Designing a nanobody against FbpA

The target is FbpA, the Fur-regulated basic protein from Bacillaceae, though the sequence used here may be just one domain of it.

Target sequence: MDIFDEHAKVLKKLFDNKKAQKEIIEKMGNGINSELENQLQTLKKEYCVLSKLERTYDDRYEFN

The binder is a nanobody of 118 residues, numbered sequentially along the chain and not by an antibody scheme.

Starting design: QVKLEESGGGLVQAGGSLRLSCAASGRTFSRLNLGWFRQTPGKERELVAAIFWKGGFTHYADSVKGRFTISRDNAKSTVYLQMNSLKPEDTAVYYCAAWDSESGNLYWGPGTQVTVSS

Here is the predicted structure of the unmutated complex.
Amino acid sequence: MDIFDEHAKVLKKLFDNKKAQKEIIEKMGNGINSELENQLQTLKKEYCVLSKLERTYDDRYEFN
Amino acid sequence: QVKLEESGGGLVQAGGSLRLSCAASGRTFSRLNLGWFRQTPGKERELVAAIFWKGGFTHYADSVKGRFTISRDNAKSTVYLQMNSLKPEDTAVYYCAAWDSESGNLYWGPGTQVTVSS
């Protein structure tokens, strides 16, 4: 799998993660729910890791 | 912040063509990577095409190679998807997406329906 295909998979994961966060926020609404809050924090941590990884791909394209 | 809005969807016969547009409002369009996703009922969302700000490099899903072309017009802050030789399998909601690698910010539009009849 080349660098371009890897980058595309990371982007898909970022978009899916953001959608999942939005859905959890909608489920919580104005209510308090510690399980949903924990899931949201897990997703936010994952998003941060994926975003950091995504930033590394631009430097890998300089030979194109 | 960036807002994305798709247009150009609709009903088209198999073998036909359609051009989707995605207008971006906000700052720094020229530094954004842009792409199109699609989703059919009962299937996972699929990245269809991407165009990168650096070098204008493009990527396509195997299912659309040779039929679809992504392009961007930085002066109009717009990304396009030219869809030729459309098949019923191309029926989906198409979503415009943008991402800024420096900030990690990520944007998507509300989607536009494309329906290809046989």
């Amino acid at each position: 799998m080349d660098i371009f295909d890897e980058h595309a998979k990371v982007l898909k994961k970022l978009f899916d993660n953001k959608k999942a966060q939005k859905e959890i926020i909608e489920k919580m609404g104005n209510g308090i729910n510690s399980e949903l809050e924990n899931q949201l924090q897990t997703l936010k941590k994952e998003y941060c890791v994926l975003s950091k990884l995504e930033r590394t791909y631009d430097d890998r394209y300089e030979f194109n | 912040q960036v807002k994305l809005e798709e247009s150009g969807g609709g009903l088209v016969q198999a073998g036909g063509s359609l051009r989707l547009s995605c207008a971006a409002s906000g700052r720094t369009f020229s530094r954004l990577n842009l792409g199109w996703f699609r989703q059919t009922p009962g299937k996972e969302r699929e990245l269809v095409a991407a165009i990168f700000w650096k070098g204008g490099f493009t990527h396509y899903a195997d299912s659309v190679k040779g039929r679809f072309t992504i392009s961007r017009d930085n002066a109009k802050s717009t990304v396009y998807l030219q869809m030729n030789s459309l098949k019923p399998e191309d029926t989906a909601v198409y979503y415009c997406a943008a991402w800024d690698s420096e900030s990690g910010n990520l944007y998507w539009g509300p989607g536009t329906q494309v329906t290809v009849s046989s």

The site on the target is mostly helical. One stretch, from Phe4 to Lys19, presents the hydrophobic Leu11, Leu14 and Phe15 among charged neighbours. A more polar stretch carries Tyr47, Ser51, Glu54, Arg55 and Asp58, with Tyr61 in a loop beyond. The nanobody meets this surface mainly with its CDR2 and CDR3 loops and part of its framework.

Every structure here is computed, and every verdict on binding is inferred from those structures, with nothing measured. Each step mutates the baseline, the best design so far, and is compared with it.

1. What happens on changing asparagine 33 to tyrosine and leucine 106 to tyrosine? Asn33, in CDR1, only grazes the target's Glu54 and Asp58, while Leu106, in CDR3, rests on its Leu14 and Phe15. The pair is predicted to weaken binding, and both mutations are dropped. The complex cannot be modelled with confidence. Two new rings may crowd the interface, but neither can be blamed individually.

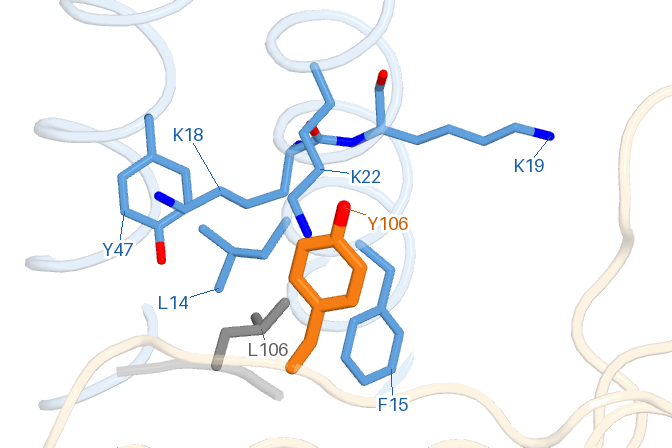
Leucine 106 to tyrosine near the target's Leu14, Phe15, Lys18 and Tyr47, with the old side chain in gray, the new one in orange and target residues in blue. These views use one predicted model apiece and draw its polar contacts as dashes; only those that persist from model to model count as bonds in the text.

2. Does changing phenylalanine 57 to tyrosine matter? This CDR2 ring lies against the target's Phe4. Computed binding stays about level, so the baseline stands. Tyr57 keeps the same partner, while at the target's Phe15 the binder gains a contact through Arg45 and loses one through Ala97. The added hydroxyl seems to find nothing useful to do.

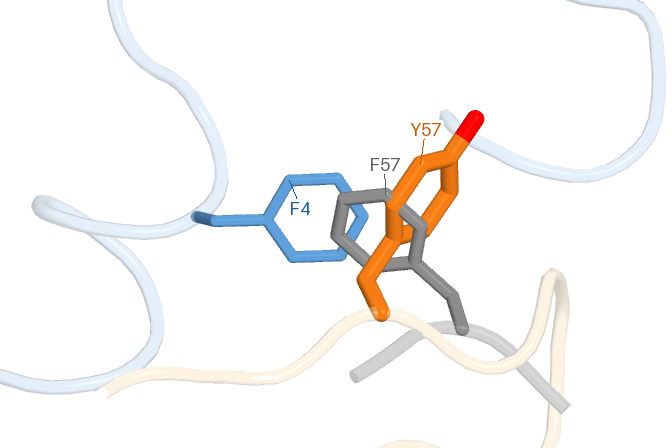
Phenylalanine 57 to tyrosine, beside the target's Phe4.

3. What about serine 101 to valine? Ser101, in CDR3, hydrogen bonds to the target's Glu54 and Asp58. The predicted effect is positive, and this becomes the baseline. The nanobody shifts, and Val101 nestles against the target's Ser51, Glu54 and Arg55 while its backbone hydrogen bonds to Tyr47. Elsewhere, the binder's Leu47 and His59 pick up contacts as Phe37 and Phe57 give some up. Hydrogen bonds at an exposed surface compete with water, so snug packing may be a good trade for them, though the change of pose could matter as much.

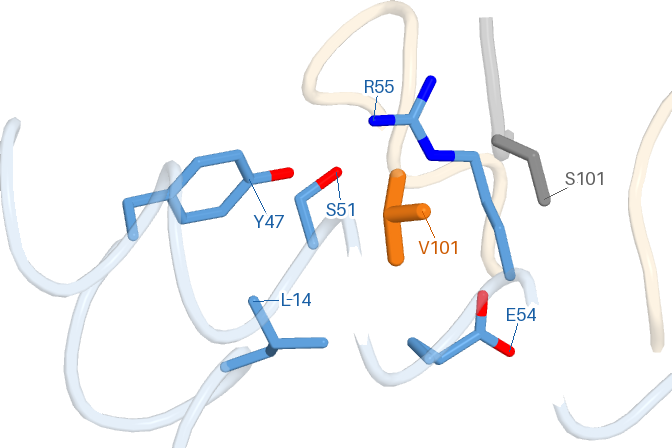
Serine 101 to valine among the target's Tyr47, Ser51, Glu54 and Arg55, with the old binder laid onto the new pose.

4. How does phenylalanine 52 to threonine fare? Phe52, in CDR2, sits against the target's His7 and Tyr61. The variant is a far poorer predicted binder and is set aside. No reliable pose emerges. A small, polar threonine probably cannot fill the space that the ring occupies between those two target residues.

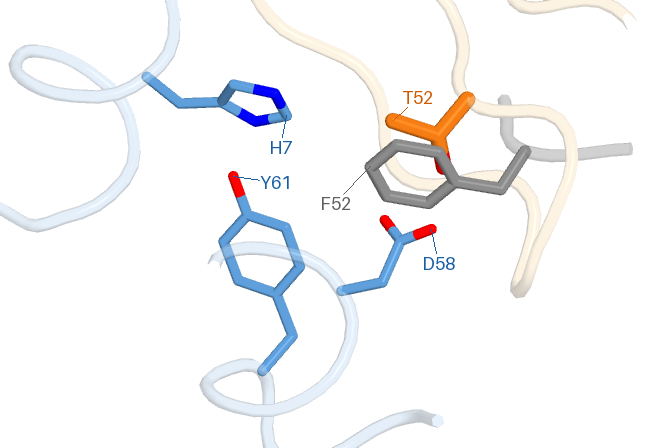
Phenylalanine 52 to threonine, with the target's His7, Asp58 and Tyr61.

5. What comes of tryptophan 53 to arginine together with tryptophan 99 to tyrosine? Trp53, in CDR2, has no lasting contact with the target. Trp99, in CDR3, covers the target's Leu11 and Phe15 and hydrogen bonds to Glu54. Computed binding goes up, and both mutations join the baseline. The pose shifts again: Arg53 forms a salt bridge with the target's Asp58, and Tyr99 lies against Leu11, Leu14 and Glu54 with a hydrogen bond to Ser51. The binder's Asn33 now reaches the target's Leu11 and hydrogen bonds to Glu54, although a salt bridge from the binder's Glu44 to Lys12 is lost. Both new side chains suit their surroundings, and this step cannot divide the credit.

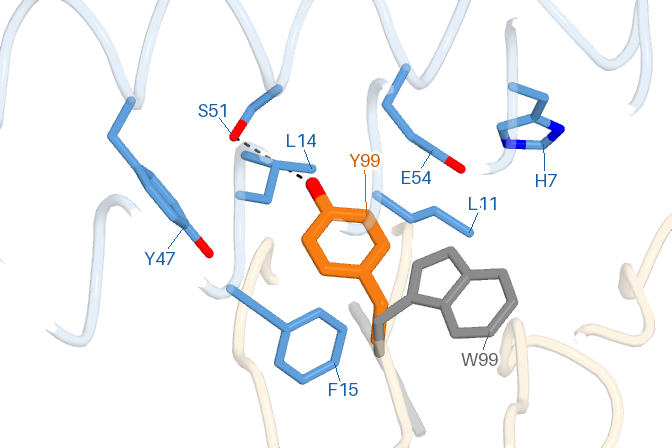
Tryptophan 99 to tyrosine, surrounded by the target's Leu11, Leu14, Phe15, Ser51 and Glu54.

6. What is the effect of threonine 58 to leucine plus alanine 98 to serine? Thr58, in CDR2, just brushes the target's Phe4, and Ala98, in CDR3, is equally marginal at Phe15. Together the mutations are predicted to weaken binding greatly, and neither is kept. The new residues stay just as peripheral, so the contacts do not explain the drop. One or both may disturb the nanobody's own structure.

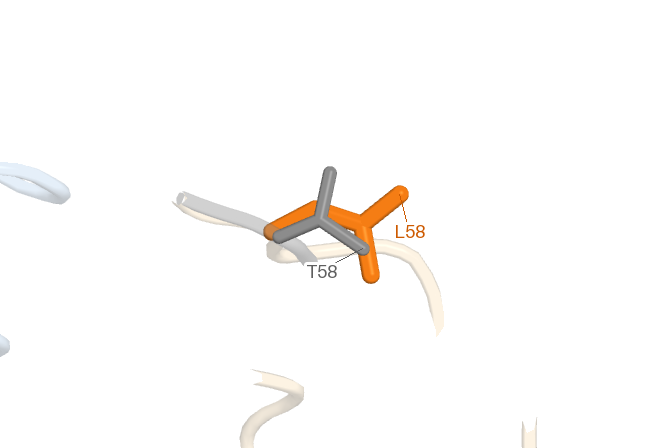
Threonine 58 to leucine, with no target residue near enough to draw.

7. Where does arginine 53 to proline lead? Arg53 makes the salt bridge to the target's Asp58. The predicted effect is strongly negative, so arginine stays. The variant has no dependable pose. Proline removes the charge and also restricts the backbone. Since the earlier designs dock with an uncharged tryptophan here, distortion of CDR2 is probably part of the cost.

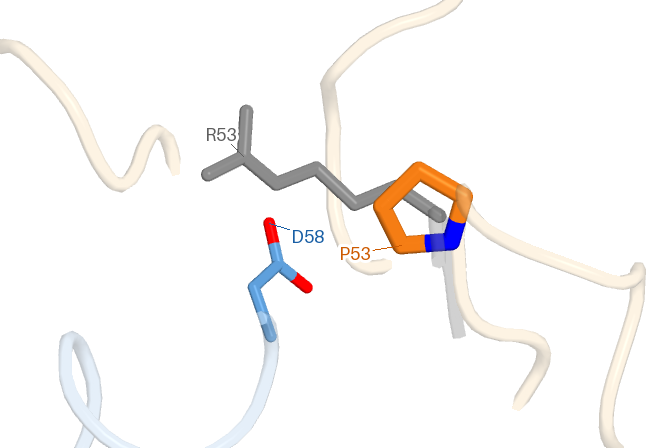
Arginine 53 to proline, opposite the target's Asp58.

8. How does the design respond to tyrosine 99 to valine? Tyr99 touches the target's Leu11, Leu14 and Glu54 and hydrogen bonds to Ser51. Computed binding falls steeply, and the baseline is unchanged. Val99 contacts Leu11 and Phe15 but loses Leu14, Glu54 and Ser51, and the binder's Asn33 comes away from Leu11. Valine looks too short to span the hydrophobic and polar sides of the site.

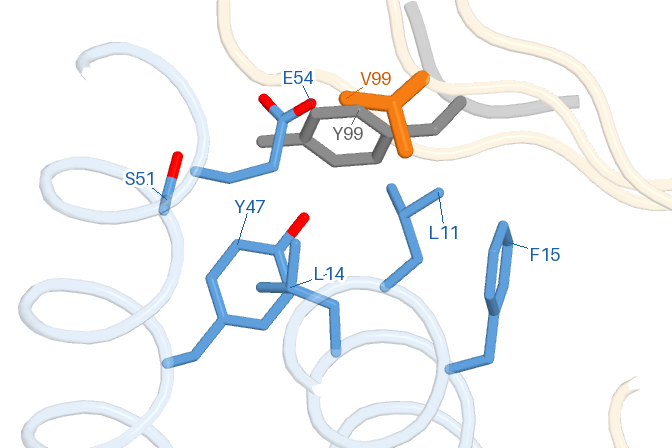
Tyrosine 99 to valine, with the target's Leu11, Leu14, Phe15, Ser51 and Glu54.

9. And tyrosine 99 to phenylalanine? This keeps the ring that meets the target's Leu11, Leu14 and Glu54, and removes the hydroxyl that reaches Ser51. The result is a much poorer predicted binder, which is discarded. Phe99 retains the packing but has no hydrogen bond. With so little else changed, the hydroxyl and its link to Ser51 appear to be a large part of what tyrosine offers.

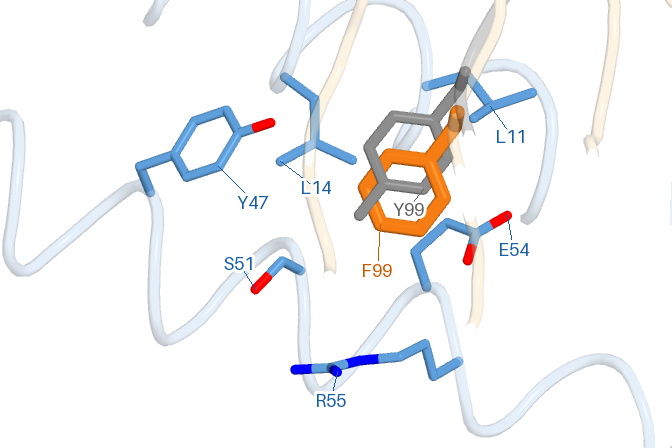
Tyrosine 99 to phenylalanine, near the target's Leu11, Leu14, Ser51 and Glu54.

10. What follows from lysine 54 to leucine with alanine 97 to glycine? The binder's Lys54, in CDR2, leans on the target's Asp58 and Tyr61, and Ala97, in CDR3, touches Phe15. Predicted binding hardly moves, and the pair is not adopted. Leu54 keeps the lysine's partners, Gly97 nearly loses touch with Phe15, and the binder's Leu106 picks up the target's Leu14. Neither the lysine's charge nor the alanine's methyl seems essential, unless their effects cancel.

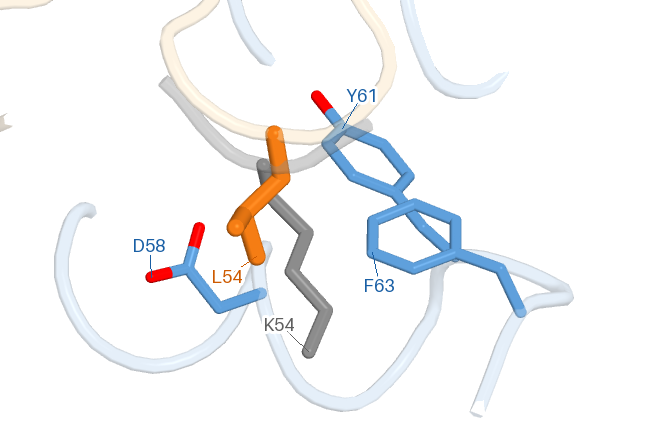
Lysine 54 to leucine, alongside the target's Asp58, Tyr61 and Phe63.

11. What does phenylalanine 52 to histidine do? In the current pose, Phe52 is surrounded by the target's Phe4, His7, Ala8, Leu11 and Tyr61. The mutation is predicted to weaken binding severely and is rejected. As with threonine, the nanobody cannot be placed with confidence. Histidine is aromatic but smaller and more polar, which suggests that this largely nonpolar pocket needs hydrophobic bulk as well as a flat ring.

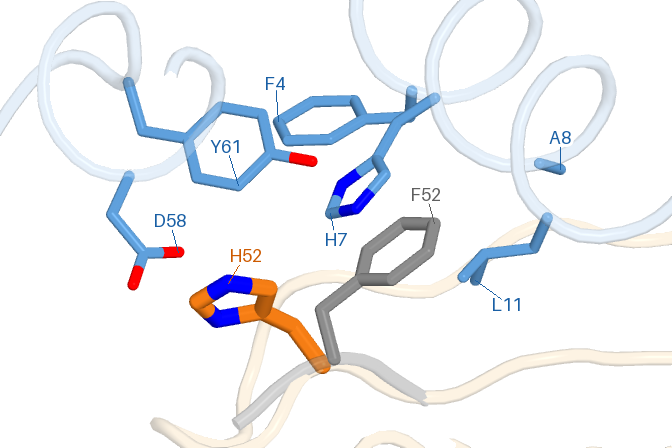
Phenylalanine 52 to histidine, with the variant laid onto the earlier design's pose among the target's Phe4, His7, Ala8, Leu11 and Tyr61.

12. How about leucine 106 to alanine? Leu106 now contacts the target's Phe15, Lys18 and Tyr47. The variant is a better predicted binder and takes over as the baseline. Ala106 still touches Phe15 and Lys18, and its backbone hydrogen bonds to Tyr47. In the framework, Arg45 gains a salt bridge to the target's Asp16 and lies against Lys19, despite their like charges. A smaller side chain may let this side of the nanobody settle closer to the target.

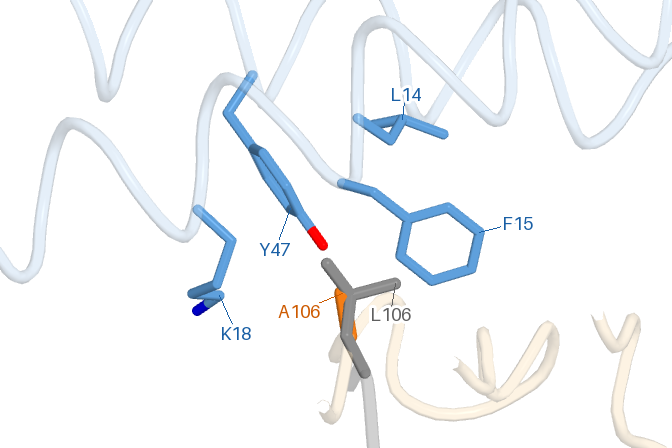
Leucine 106 to alanine, next to the target's Leu14, Phe15, Lys18 and Tyr47.

13. What if the mutation is tyrosine 99 to serine? In this baseline, Tyr99 packs against the target's Leu11, Leu14, Phe15 and Glu54 and still bonds to Ser51. Computed binding goes down sharply, so tyrosine remains. Ser99 touches Phe15 and hydrogen bonds to Glu54, but misses both leucines and Ser51. The binder's Arg45 also loses its salt bridge. A hydroxyl seems of little use without the ring that fills the space and carries it to Ser51.

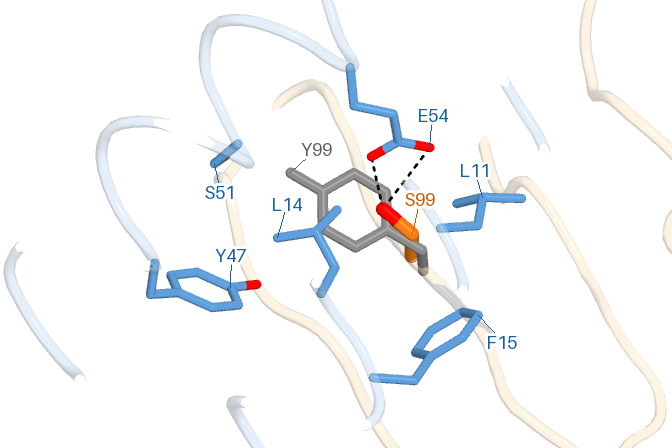
Tyrosine 99 to serine, with the target's Leu11, Leu14, Phe15, Ser51 and Glu54.

14. How does tyrosine 99 to methionine compare? A flexible chain replaces the ring that joins the target's hydrophobic patch to Ser51 and Glu54. The predicted effect is heavily negative, and the variant goes no further. Met99 covers Leu11, Leu14 and Phe15 but engages neither Ser51 nor Glu54. A new salt bridge from the binder's Arg53 to Glu54 does not make up the difference. Again, hydrophobic contact alone appears insufficient.

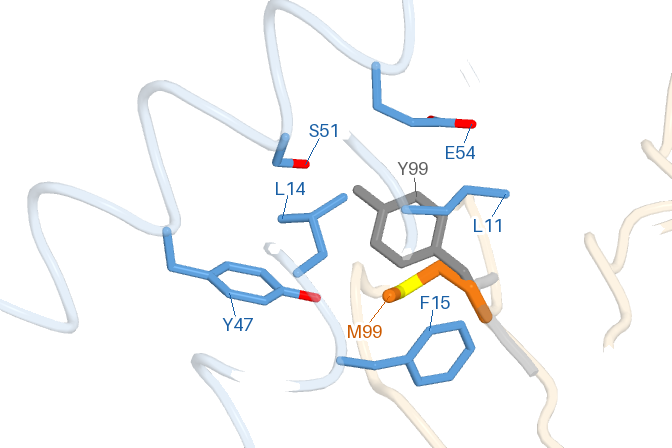
Tyrosine 99 to methionine, among the target's Leu11, Leu14, Phe15, Ser51 and Glu54.

15. What does asparagine 33 to leucine bring? Asn33 rests on the target's Leu11 and hydrogen bonds to Glu54. This makes a far poorer predicted binder, and asparagine is retained. The prediction yields no trustworthy pose. Leucine is similar in size but cannot make that hydrogen bond, so it may leave the acid of Glu54 partly buried without a partner. Loss of this amide could also have contributed in step 1, though the pose there is different.

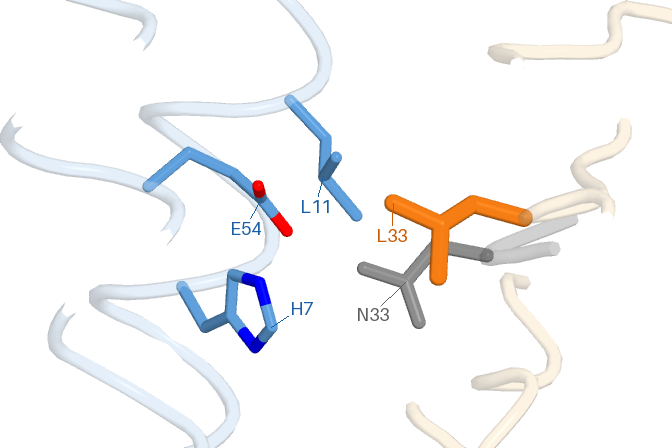
Asparagine 33 to leucine, near the target's His7, Leu11 and Glu54.

16. What results from phenylalanine 57 to isoleucine combined with tyrosine 99 to histidine? Phe57 touches the target's Phe4 and Tyr61, and Tyr99 reaches across Leu11, Leu14, Phe15 and Glu54 to Ser51. Computed binding drops a long way, and neither mutation is carried forward. Both new residues preserve the packing, but His99 does not bond to Ser51, and the salt bridge from the binder's Arg45 to Asp16 disappears. The missing bond to Ser51 fits the other replacements of Tyr99, although Ile57 may share the blame.

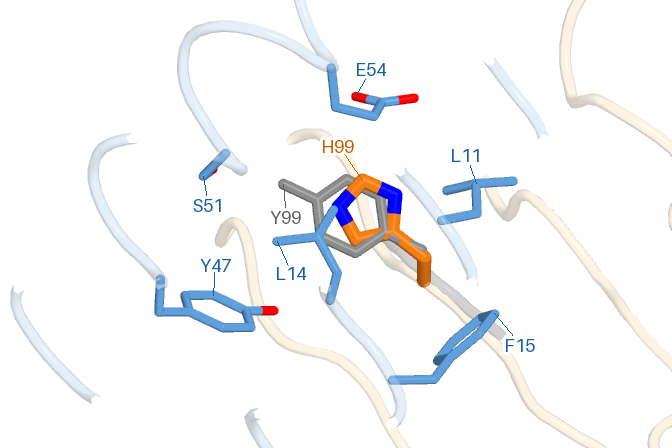
Tyrosine 99 to histidine, with the target's Leu11, Leu14, Phe15, Ser51 and Glu54.

17. Does lysine 54 to valine make a difference? The binder's Lys54 lies against the target's Asp58 and Tyr61. The predicted effect is roughly neutral, and the baseline holds. Val54 touches the same residues, as leucine does in step 10. This position seems to supply modest packing, with little need for a charge even beside an aspartate.

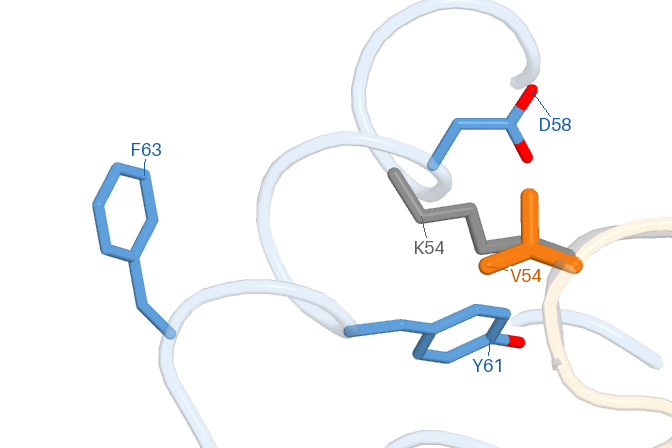
Lysine 54 to valine, beside the target's Asp58, Tyr61 and Phe63.

18. What about serine 103 to alanine? Ser103, in CDR3, has only a glancing contact with the target's Arg55. Computed binding is essentially unchanged, so serine stays. Ala103 is just as remote, and the binder's Phe57 slips off the target's Tyr61 at no apparent cost. This hydroxyl probably contributes little to the interface.

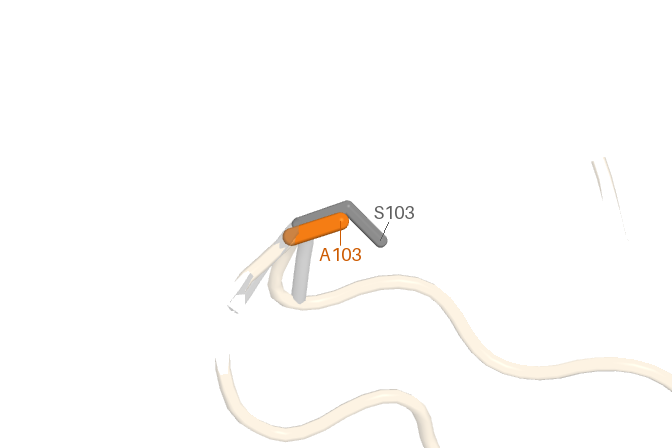
Serine 103 to alanine, with no target residue within drawing range.

19. What happens with arginine 53 to lysine? Arg53 pairs with the target's Asp58. The variant is about as good a predicted binder as the baseline, which keeps its arginine. Lys53 forms the same salt bridge, suggesting that a positive charge on a long side chain is enough, whichever group carries it.

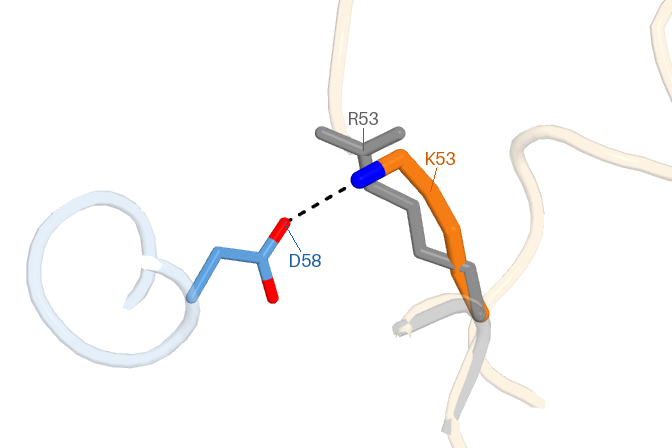
Arginine 53 to lysine, facing the target's Asp58.

The best design overall is the one from step 12. It combines serine 101 to valine, tryptophan 53 to arginine, tryptophan 99 to tyrosine and leucine 106 to alanine. It is a far better predicted binder than the starting design, though confidence in its modelled interface is only moderate.

Final design: QVKLEESGGGLVQAGGSLRLSCAASGRTFSRLNLGWFRQTPGKERELVAAIFRKGGFTHYADSVKGRFTISRDNAKSTVYLQMNSLKPEDTAVYYCAAYDVESGNAYWGPGTQVTVSS

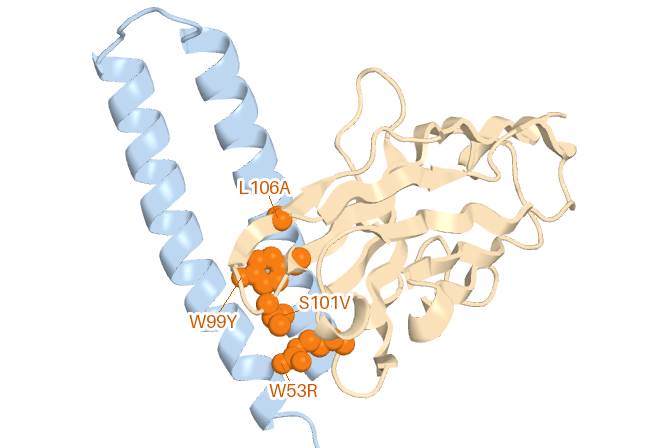
The whole final complex, with the target in pale blue, the binder in pale orange and the side chains that differ from the start as orange spheres.

So what does this target want from a binder? The predictions favor hydrophobic cover for its first helical stretch, joined to well-placed polar groups facing its Ser51, Glu54 and Asp58. On the binder, that means tyrosine at 99, with its ring on the target's Leu11, Leu14 and Phe15 and its hydroxyl at Ser51. It also means a large nonpolar ring at 52, an asparagine at 33 to partner Glu54, and arginine or lysine at 53 opposite Asp58. Framework residues Phe37 and Trp108 help cover the target's Phe15, though neither is varied here.

In CDR3, the predictions prefer alanine to leucine at 106 and valine to serine at 101. The valine's early contacts do not persist in the final model, so its benefit may be indirect. Binder positions 54 and 103 tolerate the changes tried, and 57 accepts tyrosine.

The predictions argue against smaller, more polar residues at 52, leucine at 33, proline at 53, and any replacement at 99 that gives up the ring or the bond to Ser51. They also advise caution with the paired changes at 58 and 98, where residues that hardly meet the target still carry a large computed cost.